Designing a minibinder against a YhbY family protein

The target is a YhbY family RNA-binding protein from a Pseudomonadota bacterium, possibly just one domain of it. Its site is mostly helical, with a patch of small hydrophobic side chains bordered by acidic ones.

Target sequence: MIFDAATKKRLRADAHQIKPVVMIGQQGHTAAVAAAIDEALVDHELIKVRLRGIERDRRKNVMADICRDLDAEFVALIGTVATLYRARPKKDD

Starting binder, 86 residues: MSDEEQALALLRALEASRSSDPAEHSRLFFAIPRLAAREPPEKGIRIVERGMRVLAASEHVYTREDYEALVGEYERYLARLQRRAQ

Computed backbone of the complex, before any changes:
Amino acid sequence: MIFDAATKKRLRADAHQIKPVVMIGQQGHTAAVAAAIDEALVDHELIKVRLRGIERDRRKNVMADICRDLDAEFVALIGTVATLYRARPKKDD
Amino acid sequence: MSDEEQALALLRALEASRSSDPAEHSRLFFAIPRLAAREPPEKGIRIVERGMRVLAASEHVYTREDYEALVGEYERYLARLQRRAQ
């Protein structure tokens, strides 16, 4: 799903109040990291993730790979903080 | 292809795989419980339980930390499905 510019701007504004809930270390895209991010997306839908020890030119690709694997939207990457979104499954209807 | 059929196809691919490459397996293992969660709970539970057996057979592919994370992932989805089934 591709979000339009207005939707991304609103998500970035909503994310401003959020503290990072997952940290990605030098090992990058591990199963442990992916599981933590998946759980956070189930709990919150909109989250921030901090990257530490990952070179600047690799950060975007690491996050893109994680988002692809988790079917999540990669909303923004500002410095060492990525903003991710994934809608929770529909409730009972 | 339905979500169930897709999840079962991924499980068969993992069962048939001779690879020891965790990257090849991780994408498939993460997709399965999300697909199961979209099914009626009783069916989703069966899919996740089969996934847990396949994951256990794949333990040698992963570090202990990553293996435990994947097991935890499956356990959380199983618990959520069990609550929906009540």
């Amino acid at each position: 799903m591709i979000f339009d510019a207005a939707t991304k701007k609103r998500l970035r504004a909503d994310a401003h109040q959020i503290k990072p809930v997952v940290m990605i270390g030098q090992q990058g895209h591990t199963a442990a990291v992916a599981a933590a991010i998946d759980e956070a997306l189930v709990d919150h839908e909109l989250i921030k993730v901090r990257l530490r020890g990952i070179e600047r030119d690799r950060r975007k690709n690491v996050m893109a790979d994680i988002c692809r694997d988790l079917d999540a939207e990669f909303v923004a990457l500002i410095g060492t903080v990525a903003t991710l979104y994934r809608a929770r499954p529909k409730k009972d209807d | 292809m339905s979500d169930e059929e897709q999840a079962l196809a991924l499980l068969r691919a993992l069962e048939a795989s001779r690879s020891s490459d965790p990257a090849e397996h991780s994408r498939l293992f993460f997709a399965i419980p999300r697909l199961a969660a979209r099914e009626p709970p009783e069916k989703g539970i069966r899919i996740v339980e089969r996934g847990m057996r396949v994951l256990a057979a794949s333990e040698h592919v992963y570090t202990r930390e990553d293996y435990e994370a994947l097991v935890g992932e499956y356990e959380r989805y199983l618990a959520r499905l069990q609550r929906r089934a009540q």

The binder's second helix lies against target Ala31, Ala34, Ala35, Asp69 and Leu70, while its fourth runs from target Ala31 and Ala32 to Asp38, Glu39 and Val42. Every structure and binding outcome here is a prediction from modeled complexes, not a measurement. Each design makes changes to the best binder so far, called the template, and is compared with it.

What does F30K do in the binder's second helix? The design is inferior by the score. Binder Phe30 rests on target Ala31, Ala34, Ala35 and Leu70, whereas the lysine version has no reliable pose. Burying a charge in this nonpolar patch is probably costly.

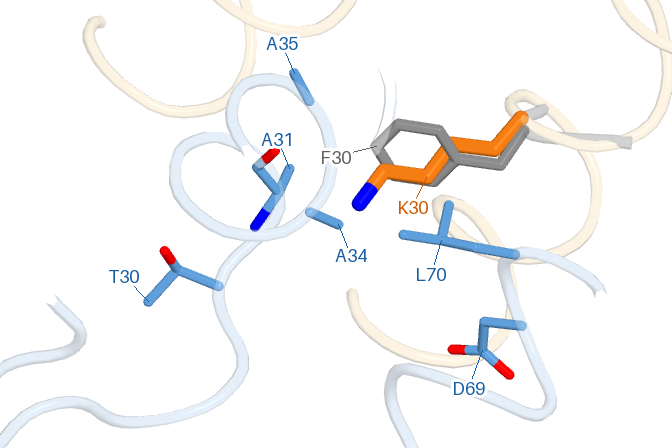
F30K laid onto the template's pose near target Ala31, Ala34, Ala35 and Leu70, with the old side chain gray, the new one orange and target residues blue. These views use one predicted model apiece and draw its polar contacts as dashes; the text follows the consensus of the predictions, so the two can differ.

How does Q6R+S26L fare? It is far superior by the score and becomes the template. Binder position 6, in the first helix, has no lasting target contact either way. In the second helix, Ser26 only grazes target Ala31, but Leu26 packs against it, while binder Arg80 loses its packing on target Val42. Added hydrophobic contact is a plausible explanation, though neither change is tested alone.

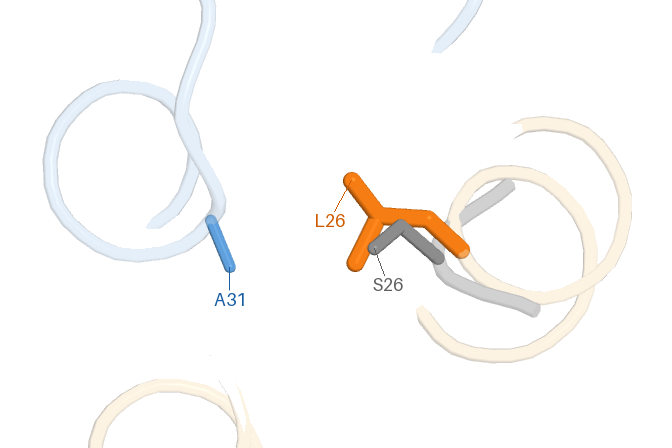
S26L beside target Ala31.

What about F30L? By the score it is superior, and it is carried forward. Binder Leu30 keeps target Ala34 and Leu70 but gives up Ala31 and Ala35. Binder Asp66 gains a hydrogen bond to the target's Ala32 backbone, Arg76 gains packing on target Glu39, and Arg27 is no longer near the like-charged target Arg68, although binder Ala69 leaves target Ala31. A smaller hydrophobe may let both helices settle better.

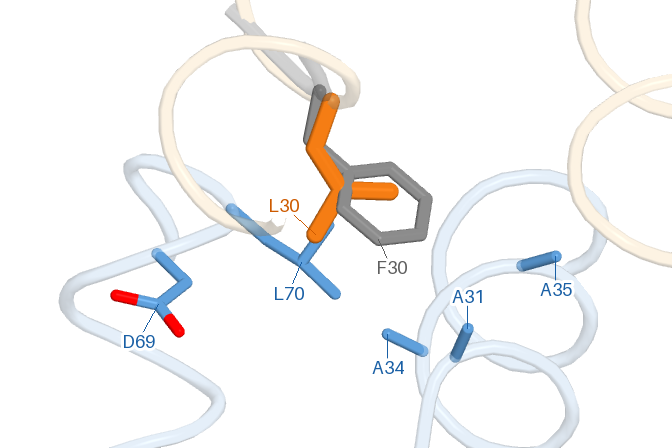
F30L among target Ala31, Ala34, Ala35 and Leu70.

What happens with R34L, a turn further along? The result is far inferior by the score. Binder Arg34 hydrogen-bonds to the backbone of target Asp69 and packs on Leu70, despite lying near the target's positive Arg86. Leucine keeps only the packing, and binder Arg80 returns to target Val42. In this template, the hydrogen bond seems to be worth more than relief from repulsion.

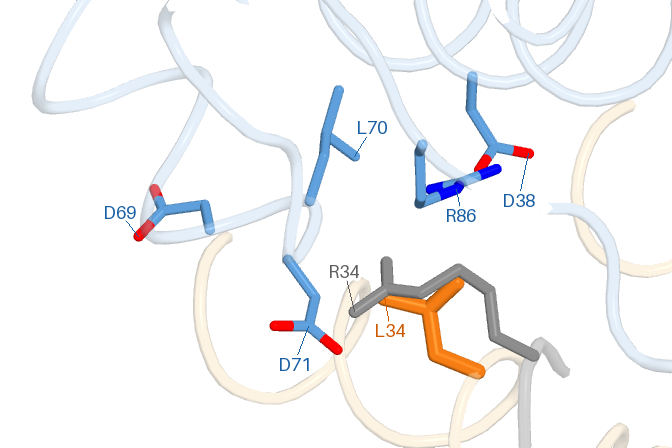
R34L near target Asp69, Leu70 and Arg86.

And R34Q+E65M? This design is also far inferior by the score. The template's Arg34 contacts are at stake again, along with the packing of fourth-helix Glu65 on target Ala32. No dependable pose emerges, so we cannot see what either replacement does or divide the blame.

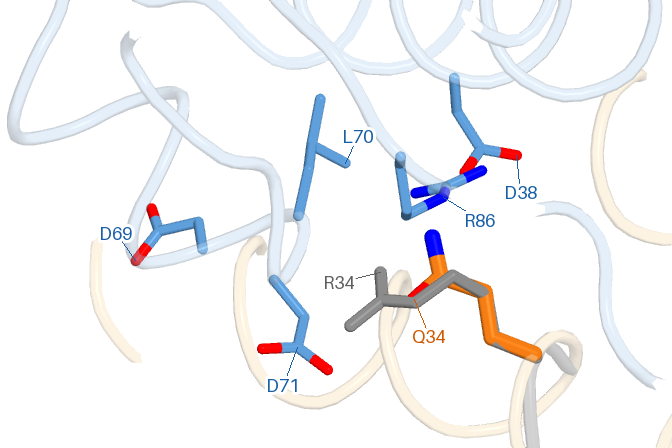
R34Q overlaid on the template's pose near target Asp69, Leu70 and Arg86.

Where does A69S, in the fourth helix, leave us? The score rates it inferior. Both alanine and serine touch target Ala32, so the contacts do not explain the loss. Serine's polar hydroxyl and weaker preference for helices may matter.

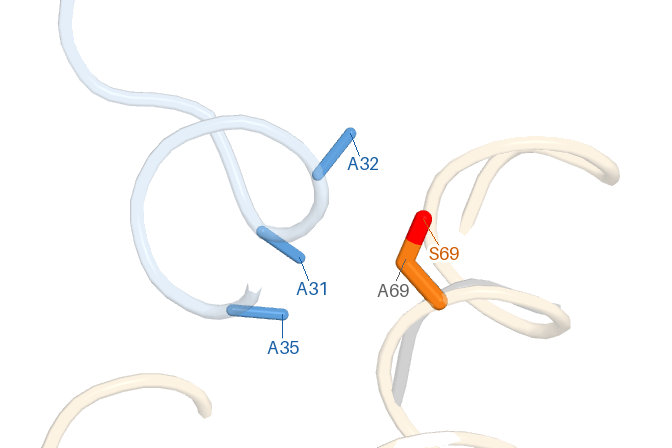
A69S beside target Ala31, Ala32 and Ala35.

How does R34K compare? It comes out far inferior by the score. Binder Lys34 still packs on target Leu70 and still sits near Arg86, but it lacks the hydrogen bond to the Asp69 backbone. Positive charge alone evidently cannot stand in for arginine's longer reach and branched tip.

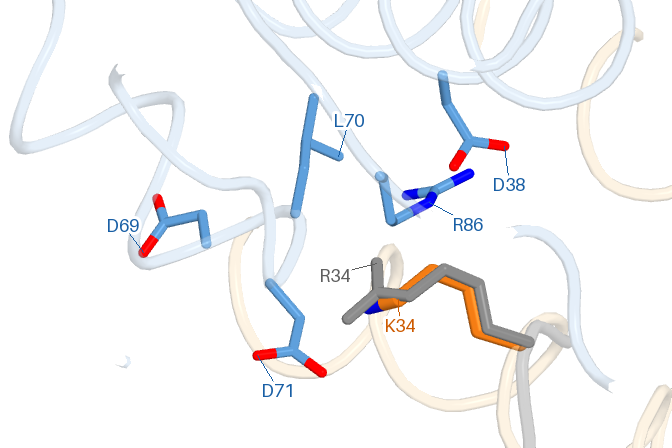
R34K near target Asp69, Leu70 and Arg86.

What follows from L70I in the binder's fourth helix? By the score, the design is inferior. Either isomer packs on target Ala31, but other contacts shift. Binder Leu30 loses target Ala34, Arg34 loses its backbone hydrogen bond, Glu65 leaves target Ala32, and Arg27 moves against the target's positive Arg68. Branching closer to the backbone may disturb how the helices sit.

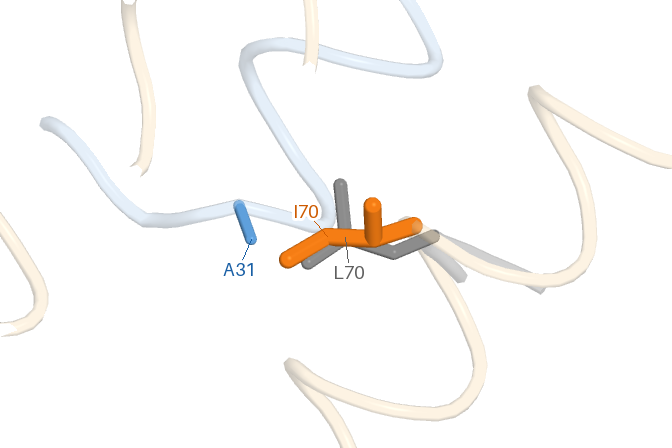
L70I beside target Ala31.

What do we get from E65F+Y77H? We get a design far inferior by the score. Binder Phe65 touches target Ala32 as glutamate did. Further along the fourth helix, His77 keeps tyrosine's hydrogen bond to target Asp38 but not its packing. Binder Arg27 approaches target Arg68, and Arg80 picks up target Val42. The smaller ring may cover Asp38 less well, but the two changes cannot be separated.

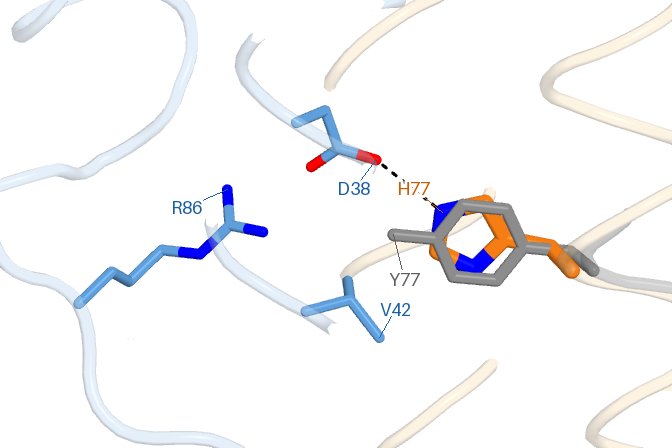
Y77H near target Asp38, Val42 and Arg86.

How does R38F+D66N turn out? The score places it far inferior to the template. In the second helix, binder Phe38 packs on target Pro89, which arginine only brushed. In the fourth, Asp66 hydrogen-bonds to the backbones of target Ala31 and Ala32, whereas Asn66 keeps the Ala31 packing but only the Ala32 bond. Binder Glu65 also leaves target Ala32. A carboxylate suits exposed backbone NH groups at the start of a helix, so its loss may contribute.

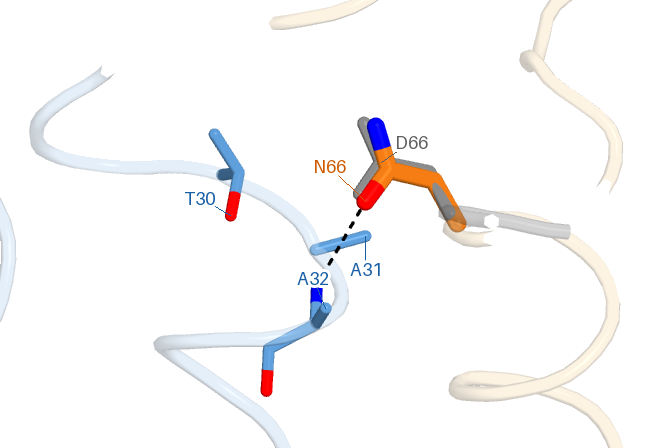
D66N beside target Thr30, Ala31 and Ala32.

What of L26Q+E73R? It is far inferior by the score. In the template, binder Leu26 covers target Ala31, and fourth-helix Glu73 lies on target Ala35 and the like-charged Asp38. Arginine might seem a natural partner for that acid, but this design has no convincing pose. Lost hydrophobic packing, arginine's bulk, or both could be responsible.

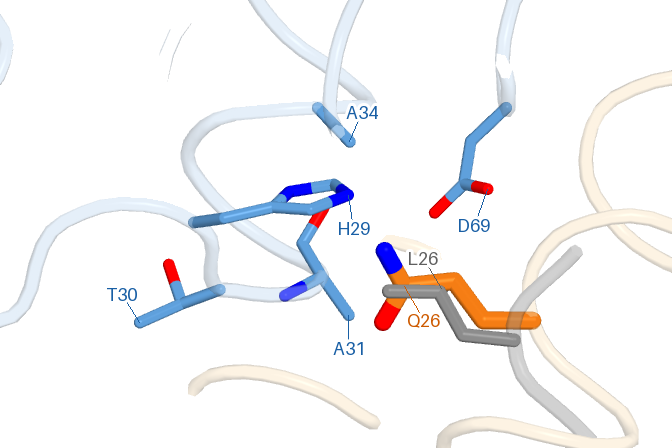
L26Q near target His29, Thr30, Ala31 and Ala34.

Where does R34Q+R76E land? Far inferior by the score, and without a trustworthy pose. Besides replacing Arg34, it removes fourth-helix Arg76, which packs on target Glu39 and forms a salt bridge with it. A glutamate there would probably repel that acid, though its share of the loss is unknown.

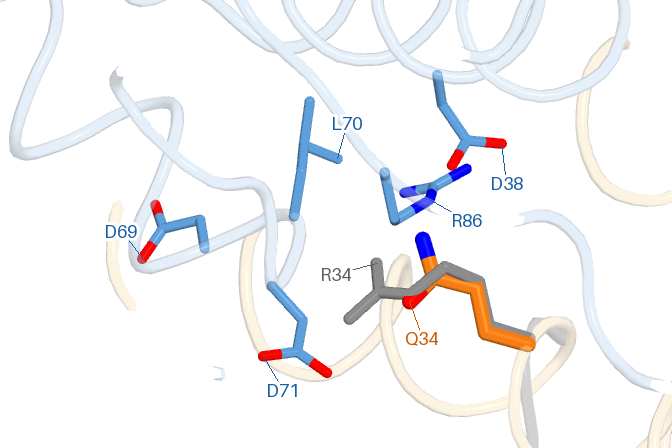
R34Q placed on the template's pose near target Asp38, Asp69, Leu70 and Arg86.

What does R27F bring to the second helix? The design proves far inferior by the score. Binder Arg27 lies against target Asp69, and with phenylalanine the model cannot place the binder with confidence. A flexible, positive side chain likely suits this acidic edge better than an aromatic ring.

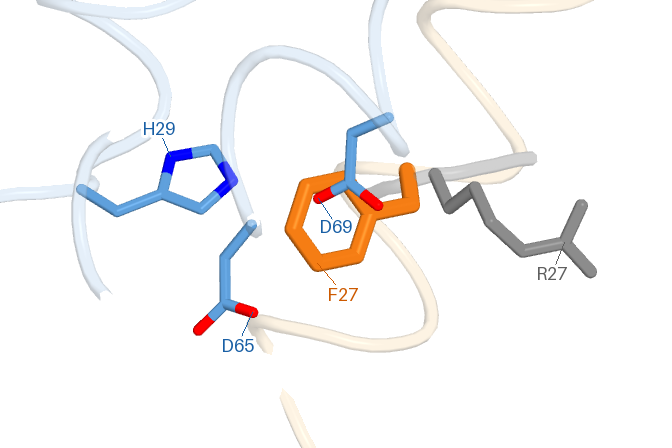
R27F overlaid on the template's pose near target His29, Asp65 and Asp69.

And if the changes are L30Y+R34H? By the score, the pair is far inferior. Binder Leu30's fit against target Ala34 and Leu70 and Arg34's backbone bond are both at risk, and no reliable complex results. Tyrosine may be too large and polar, or histidine too short.

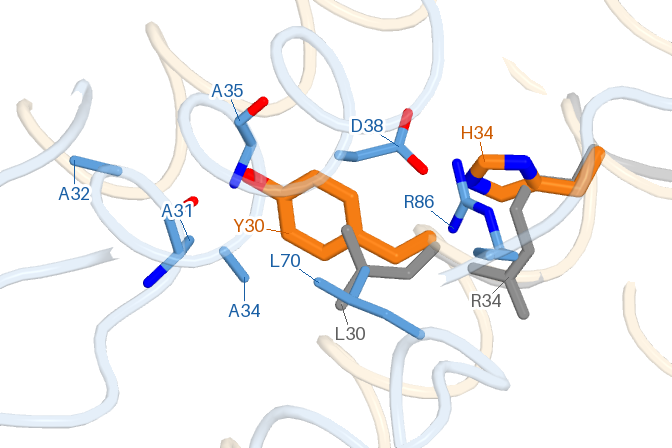
L30Y+R34H laid onto the template's pose near target Ala31, Ala34, Ala35, Leu70 and Arg86.

How does the binder respond to L70P+R80M? This design is far inferior by the score. The template's Leu70 packs on target Ala31, while its Arg80 hardly reaches target Val42, and the new pose is uncertain. Proline breaks a helix's backbone hydrogen bonding, making it the likelier cause, though that is not isolated.

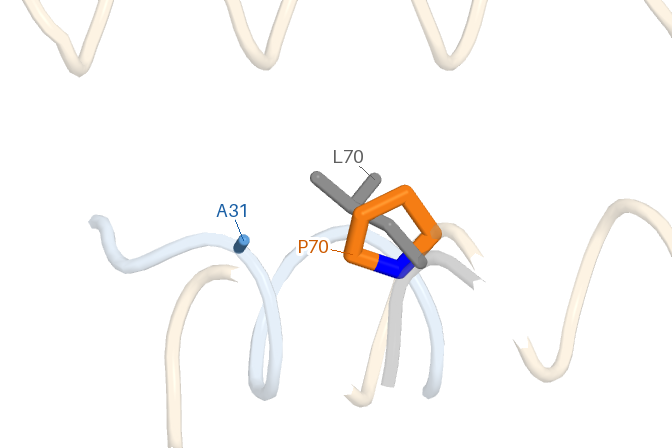
L70P placed on the template's pose beside target Ala31.

What comes of R27Y+R80N? The score finds it far inferior. Binder Arg27's contact with target Asp69 and Arg80's faint one with target Val42 give way to a complex with no settled pose. This fits the earlier difficulty with a ring at position 27, although Asn80 may contribute.

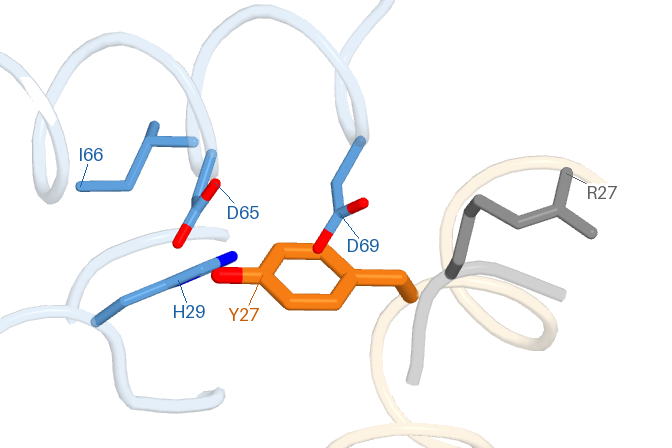
R27Y overlaid on the template's pose near target His29, Asp65, Ile66 and Asp69.

What happens with R34L+E73Q? The design is superior by the score and becomes the template. Binder Leu34 again keeps only the packing on target Leu70. Gln73 still rests on target Ala35, but now hydrogen-bonds to Asp38 where glutamate faced a like charge, and binder Arg80 gains a salt bridge with target Glu39.

Because R34L alone loses heavily on the same template, E73Q makes the difference between those two designs. Turning repulsion into a hydrogen bond seems to make Arg34 dispensable. Whether leucine beats arginine alongside Gln73 is untested.

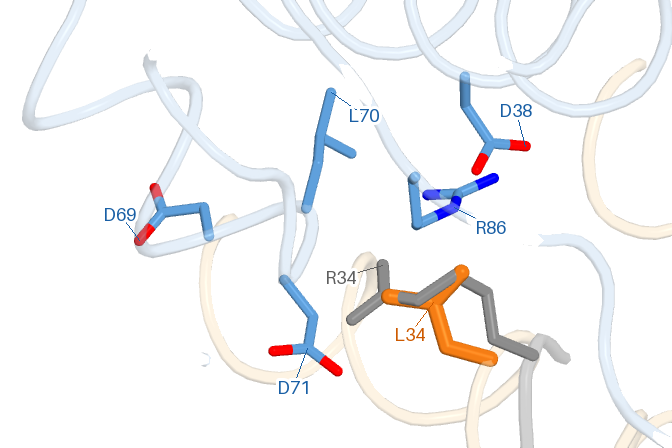
R34L among target Asp38, Asp69, Leu70, Asp71 and Arg86.

How does L30F+Q73M compare? It is inferior by the score. Binder Phe30 adds target Ala31 to its contacts with Ala34 and Leu70. Met73 merely packs on target Asp38, giving up glutamine's hydrogen bond and its contact with Ala35, and the salt bridge from binder Arg80 to target Glu39 disappears. Both changes undo features of earlier gains, so either could matter.

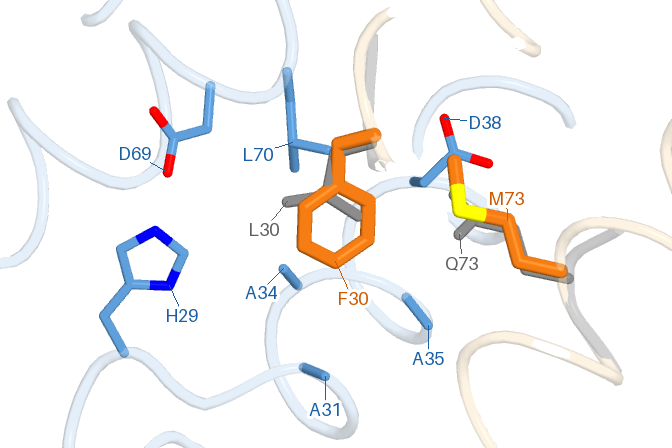
L30F+Q73M near target Ala31, Ala34, Ala35, Asp38 and Leu70.

The best design overall therefore carries Q6R+S26L+F30L+R34L+E73Q. By the score it is far superior to the starting binder, and its interface is predicted with confidence.

Final binder: MSDEERALALLRALEASRSSDPAEHLRLFLAIPLLAAREPPEKGIRIVERGMRVLAASEHVYTREDYEALVGQYERYLARLQRRAQ

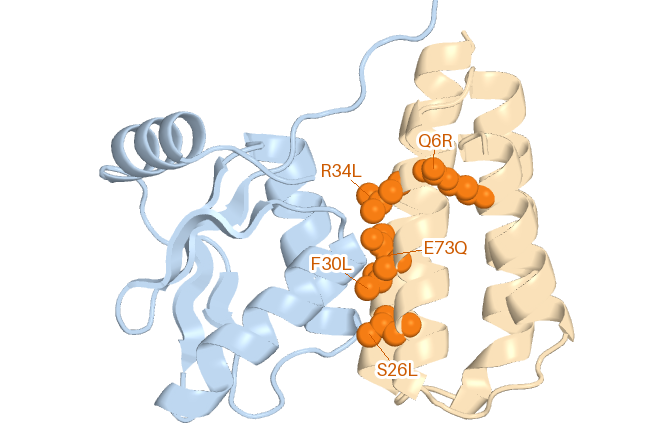
The final complex, with the target pale blue, the binder pale orange and side chains that differ from the start as orange spheres.

So what does this target want from a binder? On the nonpolar patch, the predictions favor close-fitting aliphatic side chains: binder Leu26 and Leu70 on target Ala31, Leu30 on target Ala34 and Leu70, and Ala69 on target Ala32. Binder Asp66 supplies hydrogen bonds to the target's Ala31 and Ala32 backbone.

Along the acidic border, they favor hydrogen-bond donors and positive charges: binder Gln73 and Tyr77 at target Asp38, Arg76 and Arg80 at target Glu39, Arg27 at target Asp69, and Arg38, which in the final model forms a salt bridge with target Asp71. Several of these are changed only in pairs, so their individual value is less certain. Binder position 34 depends on context, favoring arginine while Glu73 remains but accepting leucine alongside Gln73.

The predictions argue against lysine or a bulky ring at binder position 30, a ring at 27, serine at 69, isoleucine or probably proline at 70, and acids facing the target's own acids.